# Nanobody variants against cell division protein BolA

The target is the cell division protein BolA from Gammaproteobacteria.

Target sequence: MEIDDVKNLIVRQVPDAEIYVQGEGCNFSVDVISESFSGISKLNRQKKVLSAIKDQLATGEIHAMSVKAFTPEEWKALTLVSIQ

Starting nanobody, numbered sequentially along the chain: QVQLQESGGGLVQAGGSLRLSCAASGRIDTHFILGWFRQAPGTEREFVAAIFLFNDSTYYADSVKGRFTISIDKAKNTVYLQMNSLKPEDTAVYYCAAIVPISASGPIEYWGQGTQVTVSS

Predicted complex (target, then binder):
Amino acid sequence: MEIDDVKNLIVRQVPDAEIYVQGEGCNFSVDVISESFSGISKLNRQKKVLSAIKDQLATGEIHAMSVKAFTPEEWKALTLVSIQ
Amino acid sequence: QVQLQESGGGLVQAGGSLRLSCAASGRIDTHFILGWFRQAPGTEREFVAAIFLFNDSTYYADSVKGRFTISIDKAKNTVYLQMNSLKPEDTAVYYCAAIVPISASGPIEYWGQGTQVTVSS
Repeated sequence: MEIDDVKNLIVRQVPDAEIYVQGEGCNFSVDVISESFSGISKLNRQKKVLSAIKDQLATGEIHAMSVKAFTPEEWKALTLVSIQ
Repeated sequence: QVQLQESGGGLVQAGGSLRLSCAASGRIDTHFILGWFRQAPGTEREFVAAIFLFNDSTYYADSVKGRFTISIDKAKNTVYLQMNSLKPEDTAVYYCAAIVPISASGPIEYWGQGTQVTVSS
């Protein structure tokens, strides 16, 4: 699968997200940033993102996907801690 | 691949000003921060200033706040650091960086070669 195909699947589930996909072939890493994650646990954010590709996991078009999901405020705070 | 090229370093007297430039080539998405870091001999590299591409917000180390200004010209893909009221303790090699420090793929870092800034008393 191509990176843009993966991005297009995820945007259906998280429409207003910023989505950043790394990887090639059938193994991907995805960062998803959306206000819609506010109040939602890390585990449930990951489940929501992974639900977007459940069919591709079943067919083997996607073998593995690593997910990090943040609100914009969380992303900014974590980034600032990491660079300081 | 991203390549970063700094310019504008040099020797300046205390109280003076310099403007650093960092020309970026290659594709930088809004996931990146663009920033300036510095390293004096015998010390760890330290954060100076950053701009978040996804919302254009800026952040500064306490030691430079009010004296340094980061800015970007998105049309030229160039980041600037305006350094005013320079002090001898600002003497360092200044590095431009494009970074995604927290990612599902692990950290993504691109660094320039560095430019020397020397502030004499």

Every structure and binding outcome described here comes from computational prediction, and none has been measured.

## Variant 1: histidine 31 to serine, isoleucine 108 to leucine

This variant scores far below the starting design, and the prediction cannot place it reliably on BolA. Originally, His31 in CDR1 lies against the target's Tyr20 and Trp75 and hydrogen-bonds to its Asp31, while Ile108 in CDR3 only grazes the target's Gln22. Serine may be too short to stand in for the histidine ring, although the two replacements cannot be judged separately.

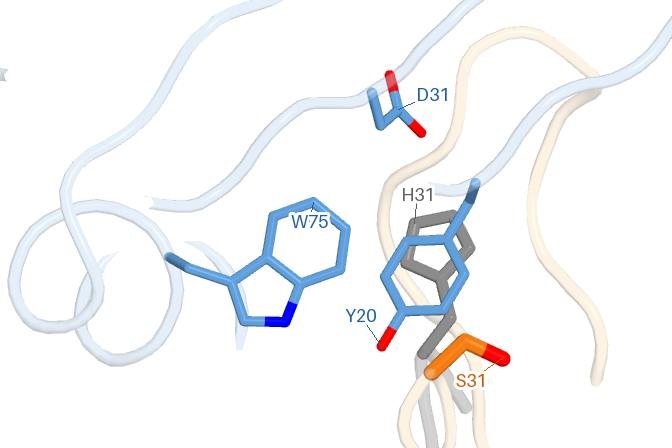
Histidine 31 to serine near the target's Tyr20, Asp31 and Trp75, with the old side chain gray, the new one orange and target residues blue. The close-ups each come from a single predicted structure, whose polar contacts are dashed; the discussion ignores those that don't recur across predictions.

## Variant 2: isoleucine 33 to serine, tyrosine 59 to phenylalanine, isoleucine 102 to leucine

The modelled interface deteriorates sharply, leaving no dependable binding arrangement. In the starting nanobody, Ile33 (CDR1) touches BolA's Thr79 and Ile83, Tyr59 (CDR2) hydrogen-bonds to its Lys76, and Ile102 (CDR3) nestles among its Phe70, Trp75, Leu78 and Ser82. The replacements remove nonpolar surface, delete a hydroxyl and move a side-chain branch, any of which could matter.

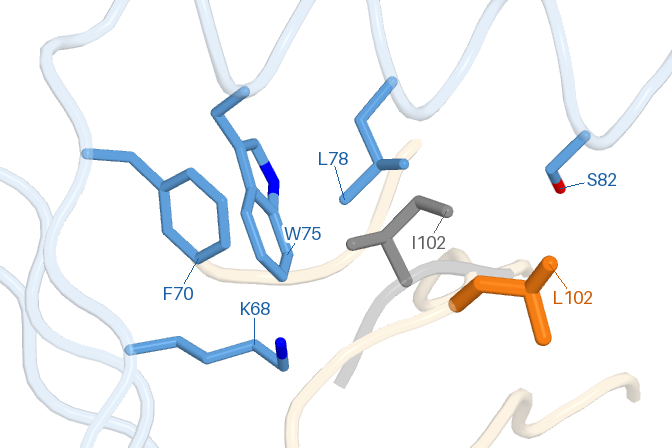
Isoleucine 102 to leucine, with the target's Lys68, Phe70, Trp75, Leu78 and Ser82.

## Variant 3: alanine 50 to asparagine, proline 101 to valine

The pair comes out far behind in the prediction, with its position on BolA uncertain. Ala50 in CDR2 originally just reaches the target's Ile83, and Pro101 in CDR3 rests on its helical Thr79, Ser82 and Ile83. Asparagine brings a polar amide toward a nonpolar side chain, while losing proline may loosen the loop.

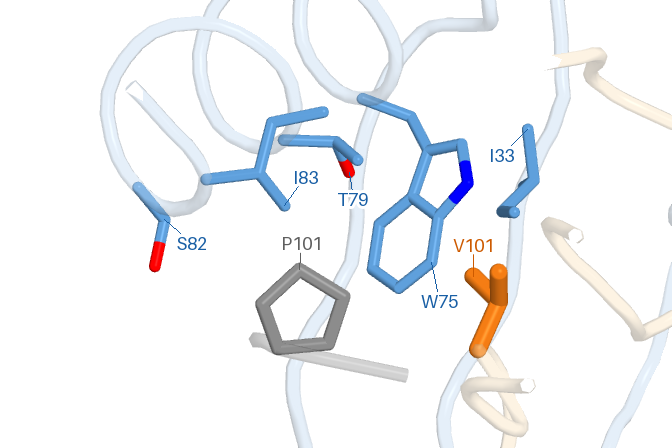
Proline 101 to valine, overlaid on the earlier design's pose, with the target's Ile33, Trp75, Thr79, Ser82 and Ile83.

## Variant 4: aspartate 29 to asparagine, threonine 30 to arginine, serine 105 to tyrosine

These replacements are predicted to destabilize the complex severely, and no trustworthy placement emerges. The starting CDR1 meets BolA's Tyr20 through Asp29 and a hydrogen bond from Thr30, while Ser105 in CDR3 touches its Gln22. Added bulk and a shift toward positive charge may suit these exposed strands poorly.

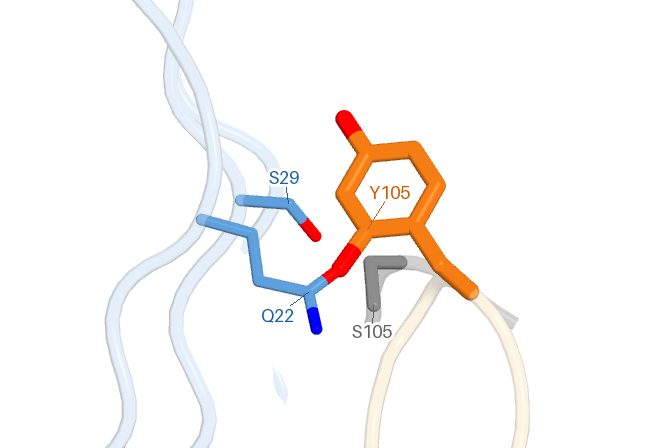
Serine 105 to tyrosine, beside the target's Gln22 and Ser29.

## Variant 5: threonine 30 to asparagine, isoleucine 33 to valine, serine 57 to aspartate

This variant outperforms the starting design in silico and becomes the working design, carrying all three replacements forward. In CDR2, Ser57 hardly reached BolA's Lys76, whereas Asp57 forms a salt bridge with it and the nanobody's Tyr59 lets go of that lysine.

In CDR1, Asn30 gives up threonine's hydrogen bond to the target's Tyr20 and only brushes Glu18 and Tyr20. The shorter Val33 keeps the target's Thr79 but loses Ile83. Since these contacts thin out, the new charge pair is the likeliest source of the gain, though it is not tested alone.

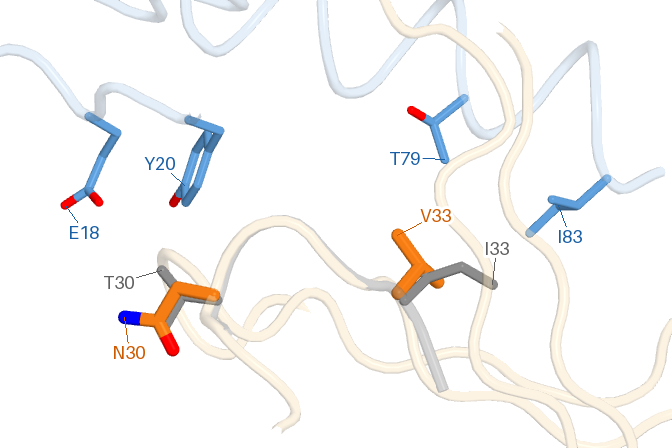
Isoleucine 33 to valine and threonine 30 to asparagine, with the target's Glu18, Tyr20, Thr79 and Ile83.

## Variant 6: aspartate 29 to arginine, phenylalanine 52 to histidine, proline 101 to methionine

The result scores far below the working design, and how it sits on BolA is unresolved. Arginine reverses the charge of the CDR1 residue beside the target's Tyr20. Phe52 in CDR2 and Pro101 in CDR3 both lie along the target's helix, where a more polar ring and a flexible methionine may fit less snugly.

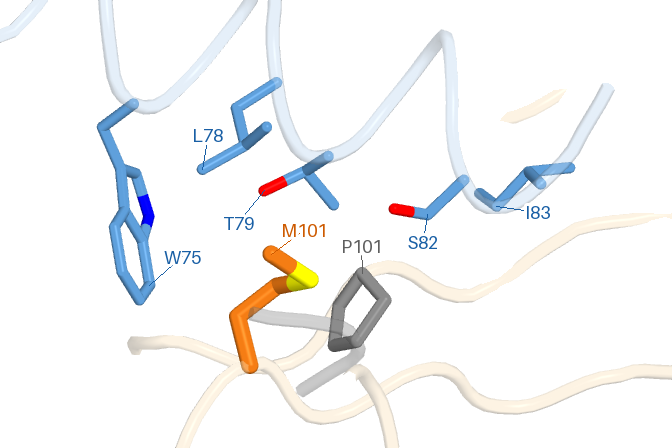
Proline 101 to methionine, with the target's Trp75, Leu78, Thr79, Ser82 and Ile83.

## Variant 7: aspartate 29 to alanine, tyrosine 59 to leucine, serine 103 to alanine

Here the modelled interface deteriorates markedly. The nanobody's Ala29 and Leu59 retain their predecessors' contacts with BolA's Tyr20 and Leu80, respectively. In CDR3, however, Ala103 lacks the hydroxyl that bonded to the target's Asp31, and the nanobody's His31 loses its bond to that aspartate too. Leaving a carboxylate without these partners is a plausible cost.

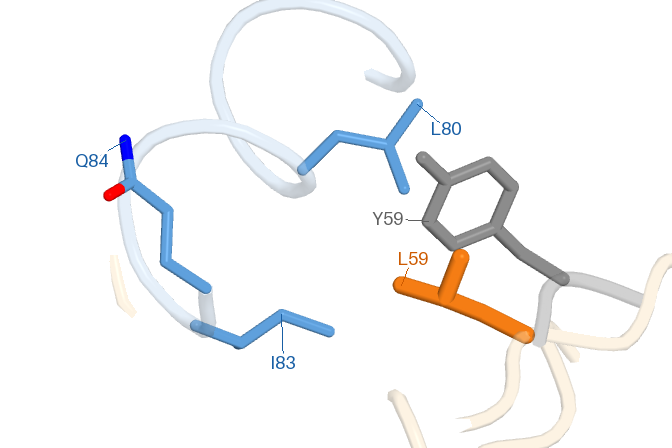
Tyrosine 59 to leucine, near the target's Leu80, Ile83 and Gln84.

## Variant 8: asparagine 30 to leucine, phenylalanine 54 to tryptophan

The variant underperforms the working design in silico. Leu30 in CDR1 only skims BolA's Tyr20, and Trp54 in CDR2 covers the same target residues as phenylalanine did, Pro72 and Trp75. Meanwhile, the nanobody's His31 separates from the target's Asp31, and its Val100 from Trp75. The larger ring finds no new partner here to offset those losses.

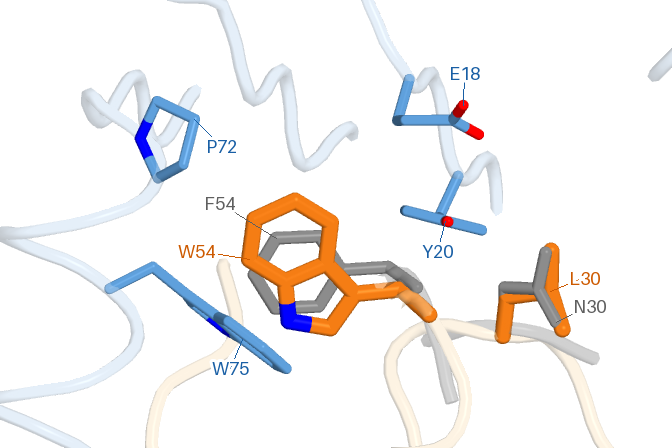
Phenylalanine 54 to tryptophan and asparagine 30 to leucine, with the target's Glu18, Tyr20, Pro72 and Trp75.

## Variant 9: asparagine 30 to methionine, histidine 31 to tryptophan

This CDR1 pair comes out behind in the prediction. Met30 has only a glancing contact with BolA's Glu18. Trp31 spreads further than histidine, adding the target's Ile19, Val32 and Ile33, but makes no hydrogen bond to its Asp31. The nanobody's Ser103 also loses its bond there, and its Val100 leaves the target's Trp75. Wider coverage apparently does not repay these losses.

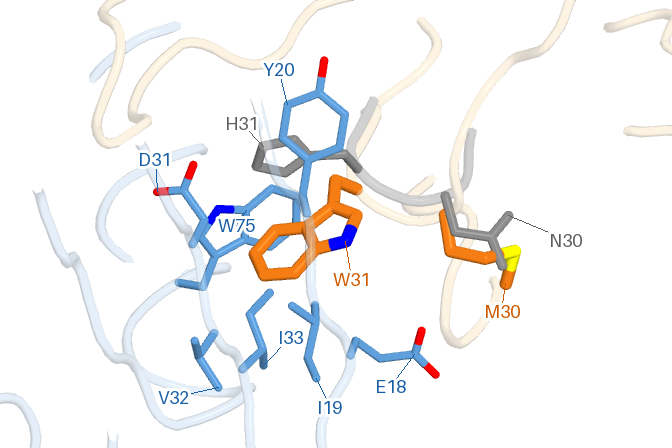
Histidine 31 to tryptophan and asparagine 30 to methionine, with the target's Glu18, Ile19, Tyr20, Asp31, Val32, Ile33 and Trp75.

## Variant 10: histidine 31 to isoleucine, phenylalanine 54 to isoleucine, isoleucine 99 to leucine

A large destabilization is predicted, and the model settles on no convincing complex. The nanobody loses the His31 ring that bonds to BolA's Asp31 and the Phe54 ring that rests on its Pro72 and Trp75. Branched side chains may be poor substitutes for these flat surfaces. Leucine also reshapes CDR3 position 99, which touches the target's Ile83.

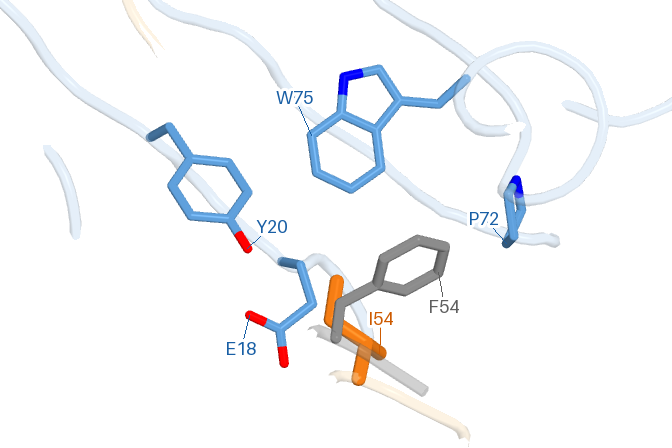
Phenylalanine 54 to isoleucine, with the target's Glu18, Tyr20, Pro72 and Trp75.

## Variant 11: tyrosine 59 to threonine, alanine 104 to tyrosine

This combination scores far below the working design. Thr59 in CDR2 still touches BolA's Leu80. In CDR3, Ala104 lay against the target's Ser29, Ser66 and Lys68, with a backbone hydrogen bond to Asp31, but Tyr104 keeps only Ser29. The nanobody's His31, Val100 and Ser105 also lose contacts, although Phe54 gains the target's Glu18. The bulky ring may be displacing the loop.

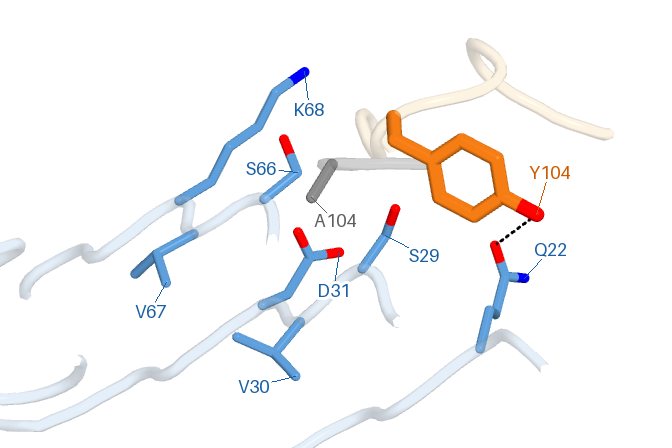
Alanine 104 to tyrosine, with the target's Gln22, Ser29, Val30, Asp31, Ser66, Val67 and Lys68.

## Variant 12: phenylalanine 54 to tryptophan, tyrosine 59 to serine

The modelled interface improves greatly, and this CDR2 pair enters the working design. The nanobody shifts on BolA. Trp54 keeps the target's Pro72 and trades Trp75 for Glu18 and Ile33, while Ser59 stays against Leu80.

Elsewhere, the backbone of the nanobody's Thr58 gains a hydrogen bond to the target's Lys76, framework Phe47 reaches Leu80, and Pro101 meets Trp75. CDR1 loosens, with Asp29 leaving the target's Tyr20 and His31 leaving its Asp31.

Trp54 also appeared in variant 8, which fell behind, so its value seems to depend on context. A smaller residue at 59 may allow the shift, yet leucine and threonine there brought no gain in their own combinations. Neither replacement can claim the credit alone.

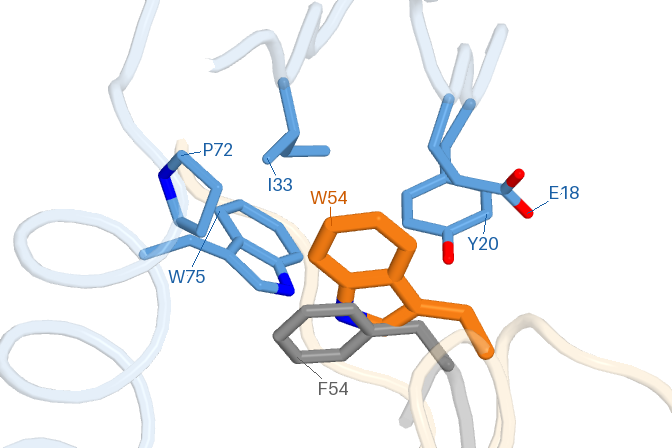
Phenylalanine 54 to tryptophan, with the target's Glu18, Tyr20, Ile33, Pro72 and Trp75.

## Variant 13: histidine 31 to serine, phenylalanine 52 to histidine, aspartate 57 to glutamate

Against the updated working design, this variant underperforms badly in silico and has no reliable placement. Serine removes the CDR1 ring touching BolA's Tyr20, and histidine adds polarity where Phe52 spans the target's Trp75, Lys76, Thr79 and Leu80. Glutamate preserves the charge at CDR2 position 57, but its extra length could misalign the salt bridge to the target's Lys76.

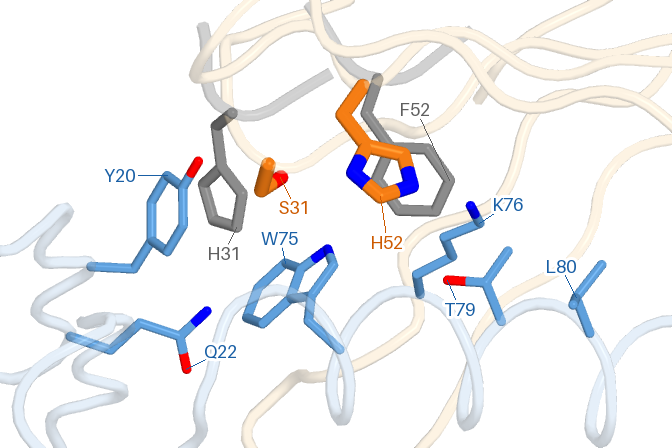
Phenylalanine 52 to histidine and histidine 31 to serine, with the target's Tyr20, Gln22, Trp75, Lys76, Thr79 and Leu80.

## Variant 14: histidine 31 to isoleucine, isoleucine 99 to leucine, proline 101 to alanine

The prediction puts this set far behind and leaves its orientation in doubt. In the working design, His31 touches BolA's Tyr20, Ile99 its Ile83, and Pro101 its Trp75 and Thr79. Like valine and methionine before it, alanine lacks proline's backbone constraint, which may hold CDR3 in shape, though each was accompanied by other replacements.

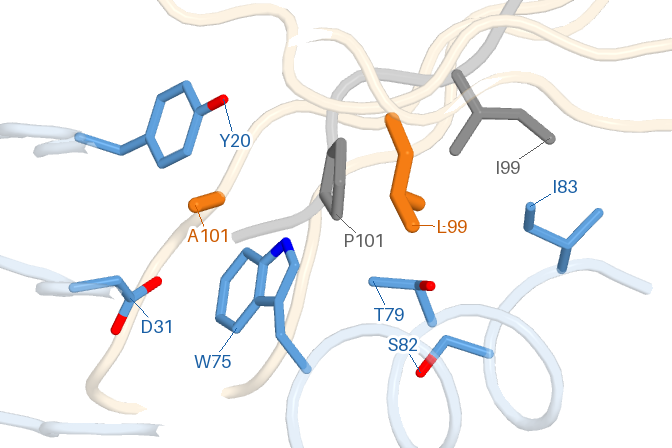
Proline 101 to alanine and isoleucine 99 to leucine, with the target's Tyr20, Asp31, Trp75, Thr79, Ser82 and Ile83.

## Variant 15: aspartate 57 to glutamine, isoleucine 102 to arginine, alanine 104 to tyrosine

These replacements are predicted to destabilize the complex substantially. In CDR2, neutral Gln57 exchanges the salt bridge with BolA's Lys76 for a hydrogen bond to its Glu73. In CDR3, Arg102 touches the target's Gln22 as isoleucine did. Where Ala104 just grazed the target's Ser29, Tyr104 lies against Ser29, Ser66 and Lys68, bonding to that lysine's backbone.

The nanobody's Ser105 gains a bond to the target's Gln22, but Ser103 leaves Phe70 and Pro107 leaves Ser82. The new contacts seemingly cannot make up for these losses and the missing charge pair.

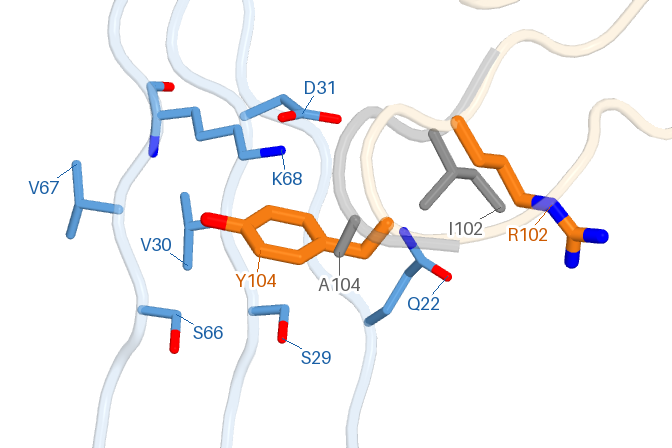
Alanine 104 to tyrosine and isoleucine 102 to arginine, with the target's Gln22, Ser29, Val30, Asp31, Ser66, Val67 and Lys68.

## Variant 16: histidine 31 to phenylalanine, alanine 50 to aspartate, isoleucine 102 to valine

The variant scores far below the working design, without a credible docked structure. Phenylalanine removes the polar atoms of the CDR1 ring beside BolA's Tyr20, and valine shortens the CDR3 contact with its Gln22. Aspartate puts a charge where Ala50 in CDR2 lightly touches the target's nonpolar Leu80, which could be costly to bury.

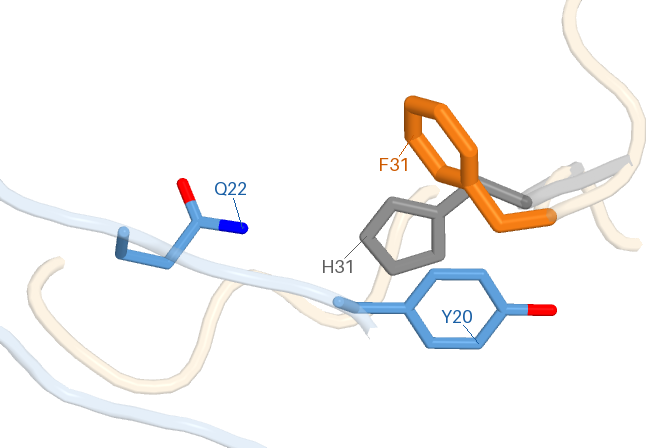
Histidine 31 to phenylalanine, overlaid on the earlier design's pose, with the target's Tyr20 and Gln22.

## The final design and what BolA asks of a binder

Variant 12 is the best design overall, scoring far above the start with a confidently predicted interface. It carries Asn30, Val33, Trp54, Asp57 and Ser59.

Final sequence: QVQLQESGGGLVQAGGSLRLSCAASGRIDNHFVLGWFRQAPGTEREFVAAIFLWNDDTSYADSVKGRFTISIDKAKNTVYLQMNSLKPEDTAVYYCAAIVPISASGPIEYWGQGTQVTVSS

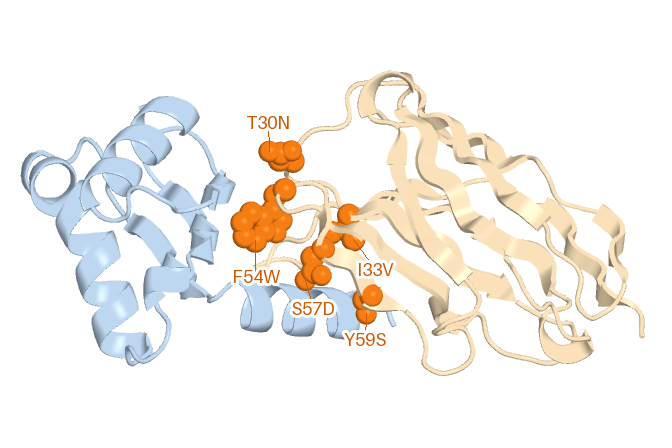
The whole final complex, with BolA pale blue, the nanobody pale orange and the side chains that differ from the start as orange spheres.

The predictions favor largely nonpolar cover for BolA's helical face, from Trp75 to Ile83, supplied by the nanobody's Phe37, Phe47, Phe52, Ile99 and Pro101. They also favor a short acidic side chain at nanobody position 57 to pair with the target's Lys76, supported by the Thr58 backbone. Tryptophan at 54, reaching the target's Glu18, Ile33 and Pro72, is favored together with serine at 59.

On BolA's strands, the preferred design keeps His31 against the target's Tyr20, which also bonds to the Asn30 backbone, and Ser103 as a hydrogen-bond partner for the target's Asp31.

The modelled results discourage replacing the nanobody's His31, Phe52 or Pro101, neutralizing its Asp57, or introducing a polar side chain at 50 or tyrosine at 104. Because every variant combines replacements, these preferences remain inferences about individual positions.